Designing a binder for a cupin-family protein: questions and answers

The target is a mannose-6-phosphate isomerase-like protein of the cupin superfamily, from Actinomycetes; the sequence shown may be one domain of it. The binder is a 65-residue miniprotein with two helices and a loop-like C-terminal tail. Every structure and outcome below is computed, not measured.

Target sequence: MSGKYDHLFVTNFKECASDMVYEGDVAGQRLPPNLSEPLAAMRAADVASASTYITTSWVSQIDHEVEWVREHEHIYDEVLMFVGNDPNNQNDLGGEVYMTIEGEKHVFTTTTSVFIPAGTKHCPLGFHKVDRPFLFFAVALSGTGNYMP

The target's site mixes two surfaces. Strand residues such as T55, W68, F136 and A138 offer a largely nonpolar patch, with M20 beside them. Around it, loops carry polar and charged groups, including D25, R70, H72, E73, H74 and D77, along with the small residues G143 and T144 and, further on, P149.

Starting binder: NDDDLSDEGREERRAFLRYLVREYRRLVAQFGGNPTAEEQKEIWEKIKEIVRQYEKETGVKTSFF

Folding the sequences together gives this model.
């Protein structure tokens, strides 16, 4: 088989936390106990022609409330995806997520995507509880394939 | 600091941030015009300056989420 297009595939996601420098917060929001290390599903560092930056993490079971991401904003558009893991009930997330947009808290228990326009303040983001693991994806529509240019 | 700004000052700051977002989008769109390697380098430097100004105004957030 031709290897002509092998360079377009990312088949071993790499840890990417080092791309996410958090300036101005030395107390740092590290990963909560129920989050896996973020892995790069797509970025320009792995596929030179990629114009988006995509991370993925597993969100594991936890029986109490956890806050994850603090309020911030970006110069580019972003999509956050929360994807349930039950193929027989694809809309059931298996947990309860809260997500704040411009100071308004939103709560959901279903497979959900959130579009965040550039310059929109968003978060805190966290979980009231998680009964079953689910997938999280963050898609930075940066146009450059980098997290921050 | 921003907490000391008048209502007009806060709105002027927000207008500047919206300008920076528009400039960022305009510059990034130029990659779709098939720029030469030299042109890409120039566009990239302009993008970095716009991002630097945005981060200065917002207190820099590098959280992806």
């Amino acid at each position: 088989m031709s290897g002509k297009y092998d360079h377009l595939f990312v088949t071993n996601f790499k840890e990417c936390a080092s791309d996410m420098v958090y300036e101005g917060d030395v107390a740092g929001q590290r990963l909560p106990p129920n989050l896996s290390e973020p892995l790069a599903a797509m970025r320009a560092a792995d596929v030179a022609s990629a114009s988006t930056y995509i991370t993925t993490s597993w969100v594991s079971q936890i029986d109490h409330e956890v806050e994850w991401v603090r309020e911030h904003e970006h110069i580019y558009d972003e999509v956050l995806m929360f994807v349930g893991n039950d193929p027989n009930n694809q809309n059931d997330l298996g947990g309860e997520v809260y997500m704040t947009i411009e100071g308004e808290k939103h709560v959901f228990t279903t497979t959900t995507s959130v579009f965040i326009p550039a310059g929109t303040k968003h978060c805190p983001l966290g979980f009231h509880k998680v009964d079953r693991p689910f997938l999280f994806f963050a898609v930075a529509l940066s146009g450059t394939g980098n997290y921050m240019p | 600091n921003d907490d000391d700004l008048s209502d007009e000052g806060r709105e002027e700051r927000r207008a500047f941030l919206r300008y920076l977002v528009r400039e960022y989008r305009r510059l990034v769109a130029q990659f779709g015009g098939n720029p030469t390697a030299e042109e890409q380098k120039e566009i990239w430097e302009k993008i970095k300056e716009i991002v630097r100004q945005y981060e200065k105004e917002t207190g820099v957030k590098t959280s992806f989420f």

Each trial changes the incumbent, meaning the best design so far. A variant predicted to bind better becomes the new incumbent; otherwise the incumbent stays.

1. Thinking about T to P at position 62 of the binder. Worth it?

Prediction: Probably, yes; a plain gain in binding is expected, and P62 is carried forward. T62 sits in the C-terminal loop and only grazes the target's Y22 and Y147. P62 rests against Y22, and nearby F64 gains contact with the target's A17 and L31. A likely reason is that proline offers a nonpolar surface to the tyrosine ring.

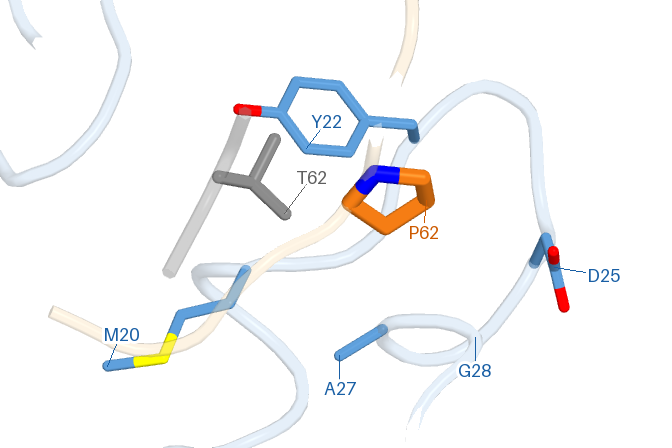
Close-up of T to P at position 62, with the old binder laid onto the new pose: old side chain gray, new one orange, and target residues, including M20, Y22 and D25, blue. Here and below, any dashes link polar atoms that lie close in one sampled model; the description keeps to bonds found in a majority of the models.

2. Do L to V at position 17, E to R at position 55 and F to Y at position 64, made together, render the binder less effective at binding the target?

Prediction: Yes, much less effective; the incumbent stays. In the incumbent, L17 on helix 1 lies near the target's E73, E55 on helix 2 touches Y22, and F64 in the loop sits among A17, M20, A27 and L31. The variant has no reliable modelled placement, so its contacts can't be read. The hydroxyl of Y64 may suit that nonpolar group poorly, but the three changes can't be separated.

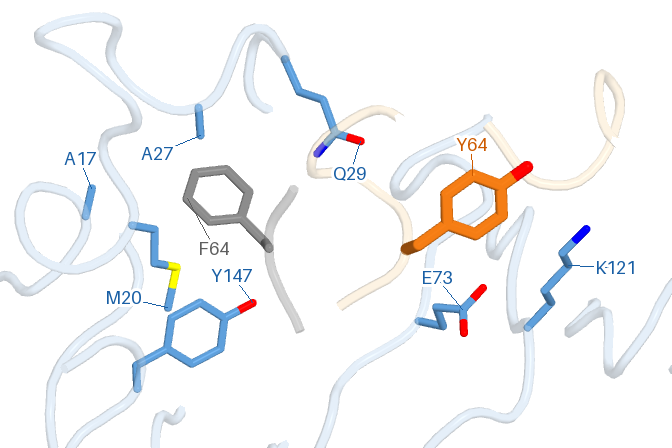
Close-up of F to Y at position 64, the variant laid onto the earlier design's pose, with target residues including A17, M20 and A27.

3. Can I order V to T at position 28 without worrying about losing binding?

Prediction: No, binding likely drops, by a plain margin; V28 stays. This helix 1 residue lies against the target's G143, and T28 still does. Elsewhere, F64 loses A17 and F65 loses a backbone hydrogen bond to H74. Swapping a methyl for a hydroxyl makes the contact more polar, which may be the cost.

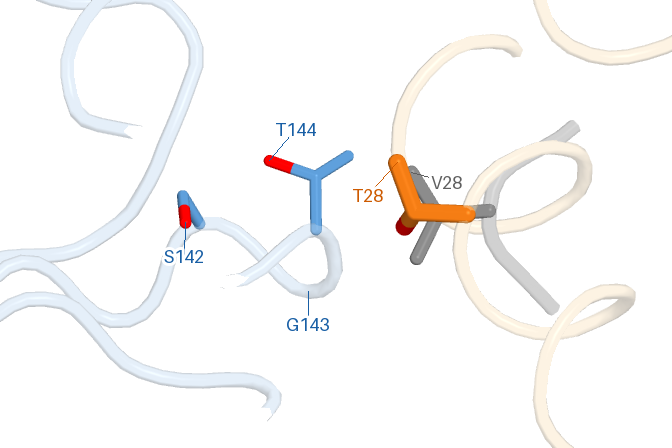
Close-up of V to T at position 28, with target residues S142, G143 and T144.

4. Would the G to N variant at position 32 bind the target weaker than the incumbent, or stronger?

Prediction: Stronger, most likely, by a plain margin; N32 is carried forward. G32, at the end of helix 1, has no steady contact with the target. The side chain of N32 forms a hydrogen bond to the backbone of G143. Glycine has no side chain to do this, so the new polar contact is a reasonable explanation.

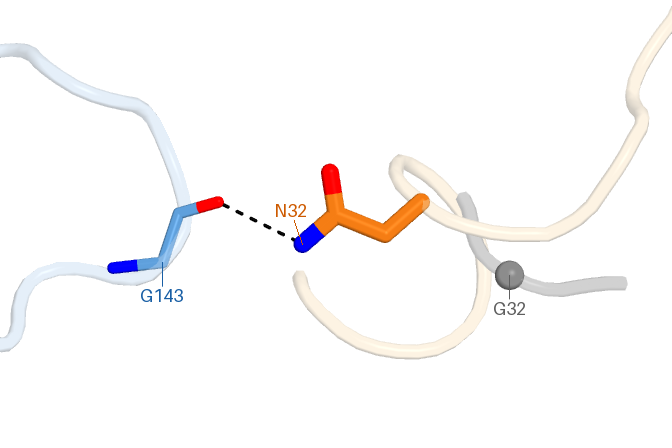
Close-up of G to N at position 32, with target residue G143.

5. Thinking about F to Y at position 65 for the binder. Worth it?

Prediction: Probably not; binding is predicted to fall sharply, and F65 stays. This loop residue fills the patch formed by the target's M20, T55, W68, F136 and A138, while its backbone hydrogen-bonds to H72, H74, H122 and Y147. The variant can't be placed with confidence. One added hydroxyl in a mostly nonpolar patch may be hard to accommodate in this version of the binder.

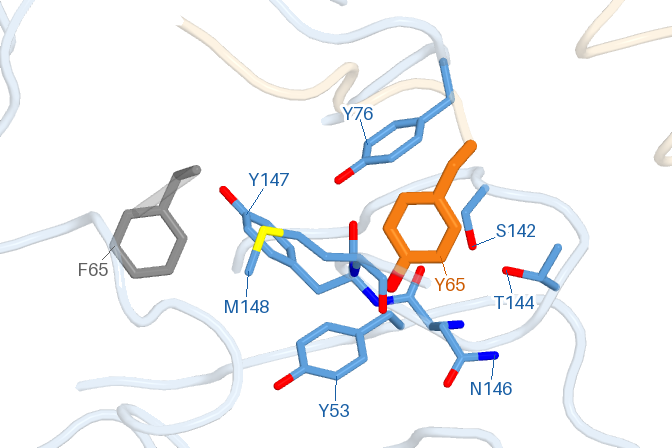
Close-up of F to Y at position 65, the variant laid onto the earlier design's pose, with target residues including Y53, Y76 and Y147.

6. Does K to P at position 61 render the binder less effective at binding the target?

Prediction: Yes, far less effective; K61 stays. In the incumbent this loop lysine is only loosely near the target's Y22, E23 and H72. With P61, the model finds no dependable pose. Proline removes a positive charge close to E23, but such light contacts don't fully explain so large a loss.

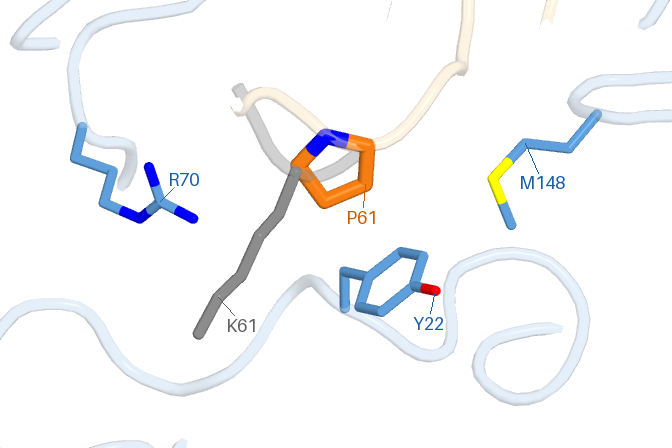
Close-up of K to P at position 61, the variant laid onto the earlier design's pose, with target residues Y22, R70 and M148.

7. Can I order Y to F at position 54, P to F at position 62 and S to Y at position 63 together without worrying about losing binding?

Prediction: No, a large drop is likely; the incumbent stays. Y54 on helix 2 hydrogen-bonds to the target's E73 and lies along H74 and I75. In the loop, P62 touches M148 and S63 touches H72. The computed complex becomes unreliable. Two bulky rings replacing small loop residues may crowd the site, though no single change can be blamed.

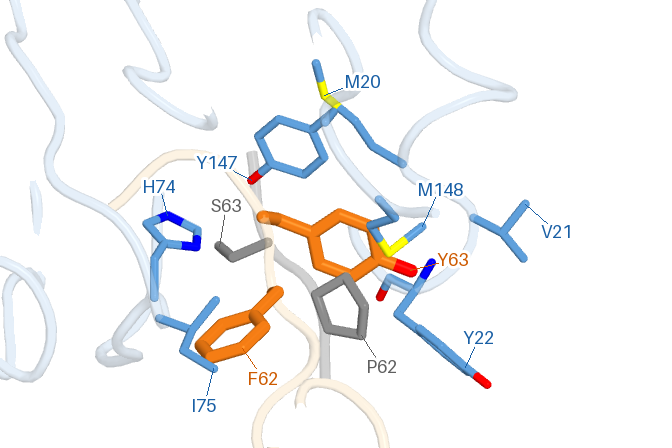
Close-up of S to Y at position 63 and P to F at position 62, the variant laid onto the earlier design's pose, with target residues including M20, Y22 and M148.

8. Would a variant with L to R at position 20, V to P at position 28 and Y to F at position 54 bind the target weaker than the incumbent, or stronger?

Prediction: Weaker, most likely, and by a lot; nothing is carried forward. On helix 1, L20 lies close to the target's I75 and V28 rests on G143; on helix 2, Y54 hydrogen-bonds to E73. No trustworthy pose remains. F54 lacks the hydroxyl needed for that bond, which may contribute, but the share of each change is unknown.

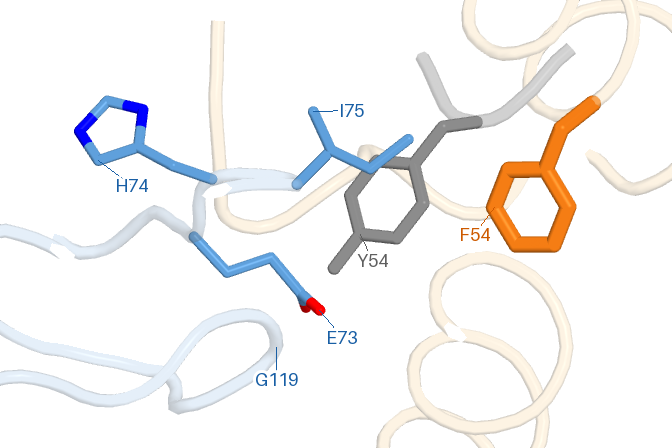
Close-up of Y to F at position 54, the variant laid onto the earlier design's pose, with target residues E73, H74, I75 and G119.

9. Thinking about E to K at position 55, K to Q at position 61 and F to H at position 65 for the binder. Worth it?

Prediction: Probably not; a large fall in binding is predicted, and the incumbent stays. E55 is marginally near the target's M148, K61 is near Y22, E23 and H72, and F65 fills the patch around W68 and F136. The variant's pose is too uncertain to interpret. Histidine is more polar than phenylalanine and may fit that patch badly, but the changes came together.

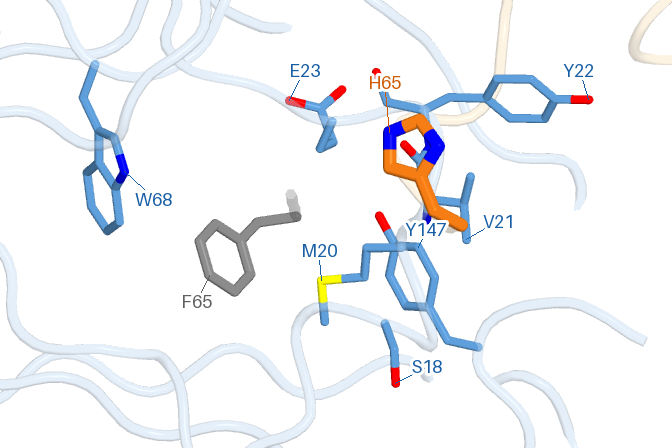
Close-up of F to H at position 65, the variant laid onto the earlier design's pose, with target residues including M20, Y22 and W68.

10. Do R to T at position 25, Y to Q at position 54 and P to R at position 62, made together, render the binder less effective at binding the target?

Prediction: Yes, much less effective; the incumbent stays. R25 on helix 1 forms a salt bridge with the target's D77, Y54 hydrogen-bonds to E73, and P62 touches M148. The variant yields no settled complex. Threonine carries no charge to pair with D77, a plausible part of the loss that this trial can't isolate.

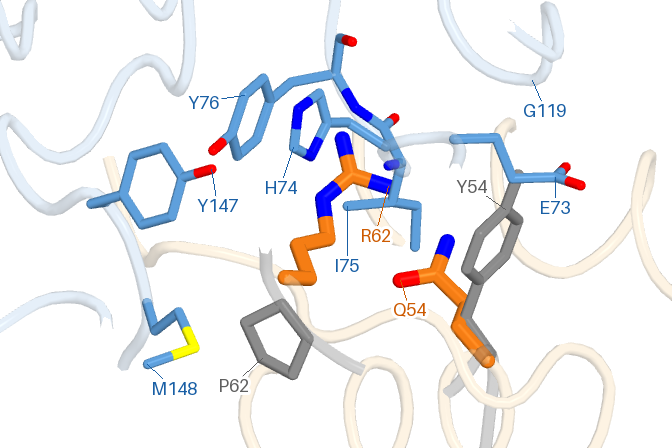
Close-up of P to R at position 62 and Y to Q at position 54, the variant laid onto the earlier design's pose, with target residues including E73, H74 and M148.

11. Can I order E to I at position 55, F to P at position 64 and F to Y at position 65 together without worrying about losing binding?

Prediction: Yes, binding should improve plainly, and all three are carried forward. I55 now lies against the target's Y22. P64 keeps M20, loses A17, L31 and P38, and gains a backbone hydrogen bond to H72. Y65 holds the same patch as F65 did. K61 and P62 gain backbone hydrogen bonds to R70. Replacing a charge with a nonpolar side chain beside Y22 may help. Y65 failed alone in trial 5, so its effect seems to depend on its surroundings.

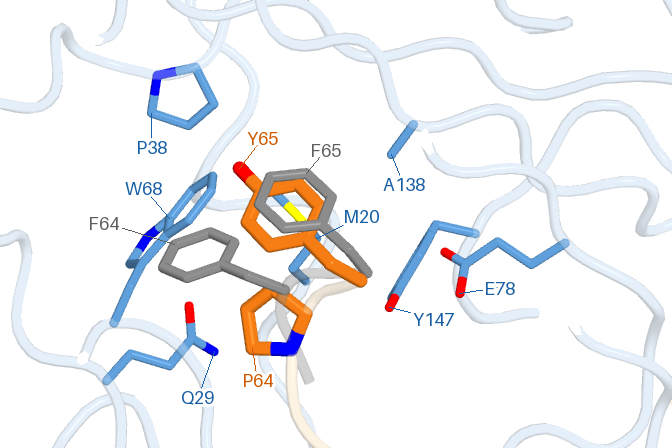
Close-up of F to Y at position 65 and F to P at position 64, with target residues including M20, W68 and A138.

12. Would the V to A variant at position 51 bind the target weaker than the incumbent, or stronger?

Prediction: Weaker, most likely, by a large margin; V51 stays. This helix 2 residue rests on the target's P149. With A51, the modelled complex can't be trusted. Alanine is smaller and offers less nonpolar surface to the proline, which may be why this single change costs so much.

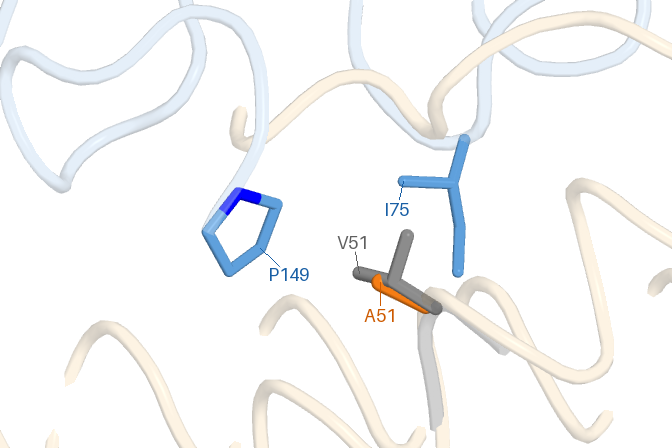
Close-up of V to A at position 51, the variant laid onto the earlier design's pose, with target residues I75 and P149.

13. Thinking about L to K at position 17, I to A at position 50 and T to S at position 58 for the binder. Worth it?

Prediction: Probably not; binding is predicted to fall heavily, and the incumbent stays. L17 is only near the target's E73, I50 only near I75, while T58 sits against E73. No clear pose emerges for the variant. These modest contacts don't explain the size of the loss, and no one change can be singled out.

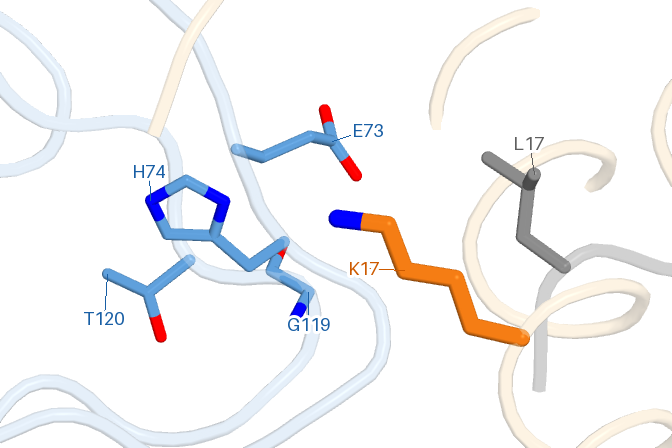
Close-up of L to K at position 17, the variant laid onto the earlier design's pose, with target residues E73, H74, G119 and T120.

14. Do V to I at position 21, V to T at position 28 and V to A at position 51, made together, render the binder less effective at binding the target?

Prediction: Yes, far less effective; the incumbent stays. V21 rests on the target's I75 and A118, V28 on G143 and V51 on P149. The variant's placement is again unreliable. A51 was heavily costly alone and T28 plainly so, making the loss of nonpolar surface a likely cause. The part played by I21 stays open.

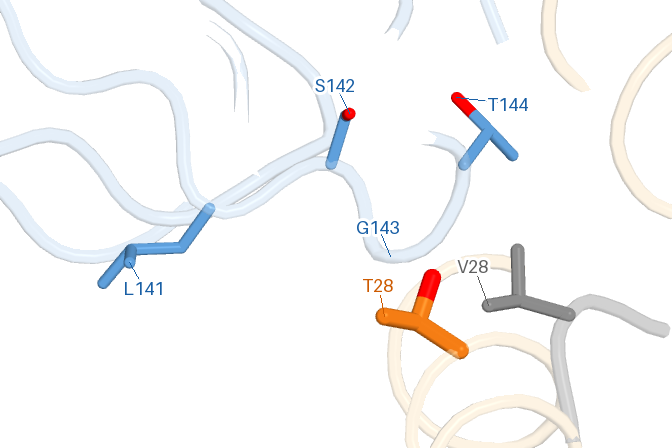
Close-up of V to T at position 28, with target residues L141, S142, G143 and T144.

15. Can I order L to I at position 20, R to K at position 25 and V to T at position 51 together without worrying about losing binding?

Prediction: No, binding likely drops plainly; the incumbent stays. I20 remains loosely near the target's I75, and T51 still touches P149. K25, however, no longer makes R25's salt bridge with D77, and S63 loses a backbone hydrogen bond to H72. The weakened charge pairing is a likely contributor, not a proven one.

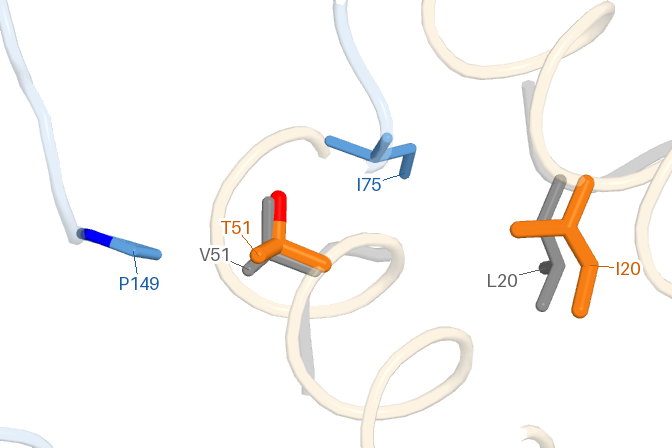
Close-up of V to T at position 51 and L to I at position 20, with target residues I75 and P149.

16. Would a variant with V to I at position 21, R to K at position 52 and T to S at position 58 bind the target weaker than the incumbent, or stronger?

Prediction: Stronger, most likely, by a plain margin; all three are carried forward. I21 keeps V21's contacts with the target's I75 and A118, and K52 stays loosely near Y22. S58 loosens its hold on E73, while V60 gains contact there. K61 loses its backbone hydrogen bond to R70. Isoleucine's larger nonpolar side chain may help, but the contacts explain little of the gain.

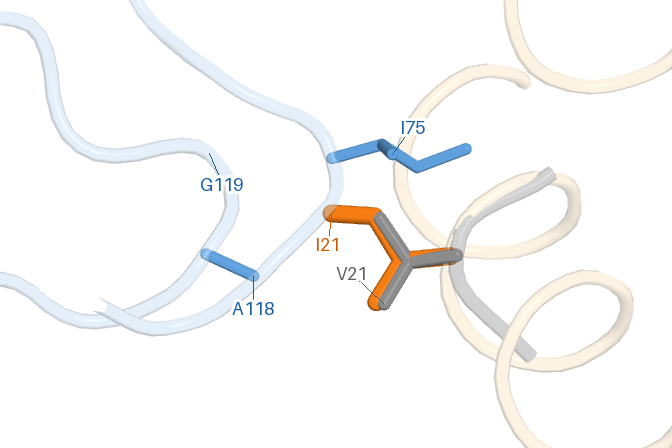
Close-up of V to I at position 21, with target residues I75, A118 and G119.

17. Thinking about Y to F at position 24, I to W at position 55 and K to Q at position 61 for the binder. Worth it?

Prediction: Probably not; a large fall in binding is predicted, and the incumbent stays. F24 loses Y24's contacts with the target's I75 and Y76 and its side-chain hydrogen bond to the backbone of S142, touching T144 instead. W55 gains E73, H74 and I75 but leaves Y22. Q61 keeps R70 but loses K61's salt bridge with D25. N32 and V51 also lose their contacts. The missing charge at 61 may matter, though the changes can't be separated.

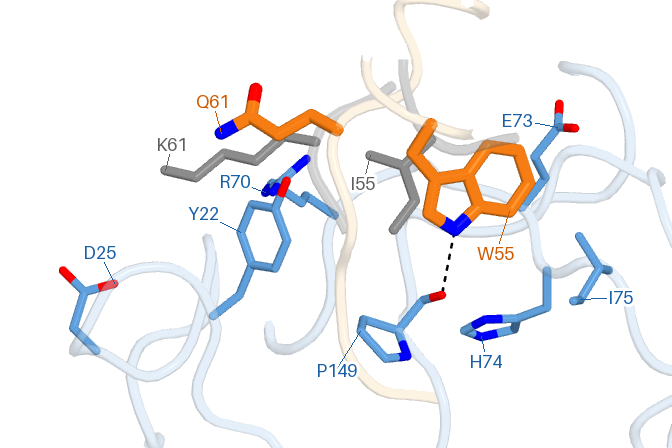
Close-up of I to W at position 55 and K to Q at position 61, with target residues including Y22, D25 and P149.

The overall best is the design from trial 16, predicted to bind far better than the starting binder.

Final binder: NDDDLSDEGREERRAFLRYLIREYRRLVAQFNGNPTAEEQKEIWEKIKEIVKQYIKESGVKPSPY

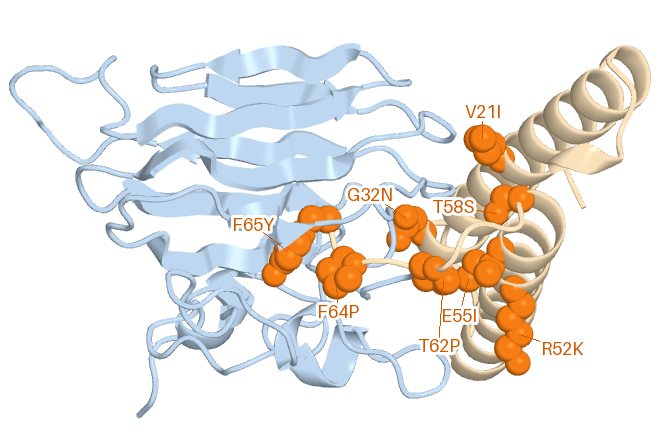
The whole final complex, with the target pale blue, the binder pale orange, and side chains that differ from the start shown as orange spheres.

What does this target want from a binder? The predictions favor a nonpolar side chain at 51, facing P149: alanine alone is costly, and threonine appears only in a losing combination. They favor valine over threonine at 28, beside G143, and asparagine at 32, whose side chain reaches that glycine's backbone.

Polar partners matter too. Arginine at 25 pairs with D77, and tyrosine at 54 bonds to E73; every replacement tried at either position lost, always in company. Keep lysine at 61: proline alone is heavily costly, and glutamine lost in both its combinations.

In the tail, proline at 62 is favored over threonine. Position 65 needs an aromatic ring for the patch around W68 and F136, but tyrosine is predicted to work only alongside I55 and P64, while histidine lost in combination. Isoleucine at 55 suits Y22 in the best design; arginine, lysine and tryptophan there all sat in losing sets. Isoleucine at 21 appears in one winning set and one losing set, so its own value is unsettled.

Avoid trimming nonpolar contacts, dropping paired charges, or judging a tail residue apart from its neighbors.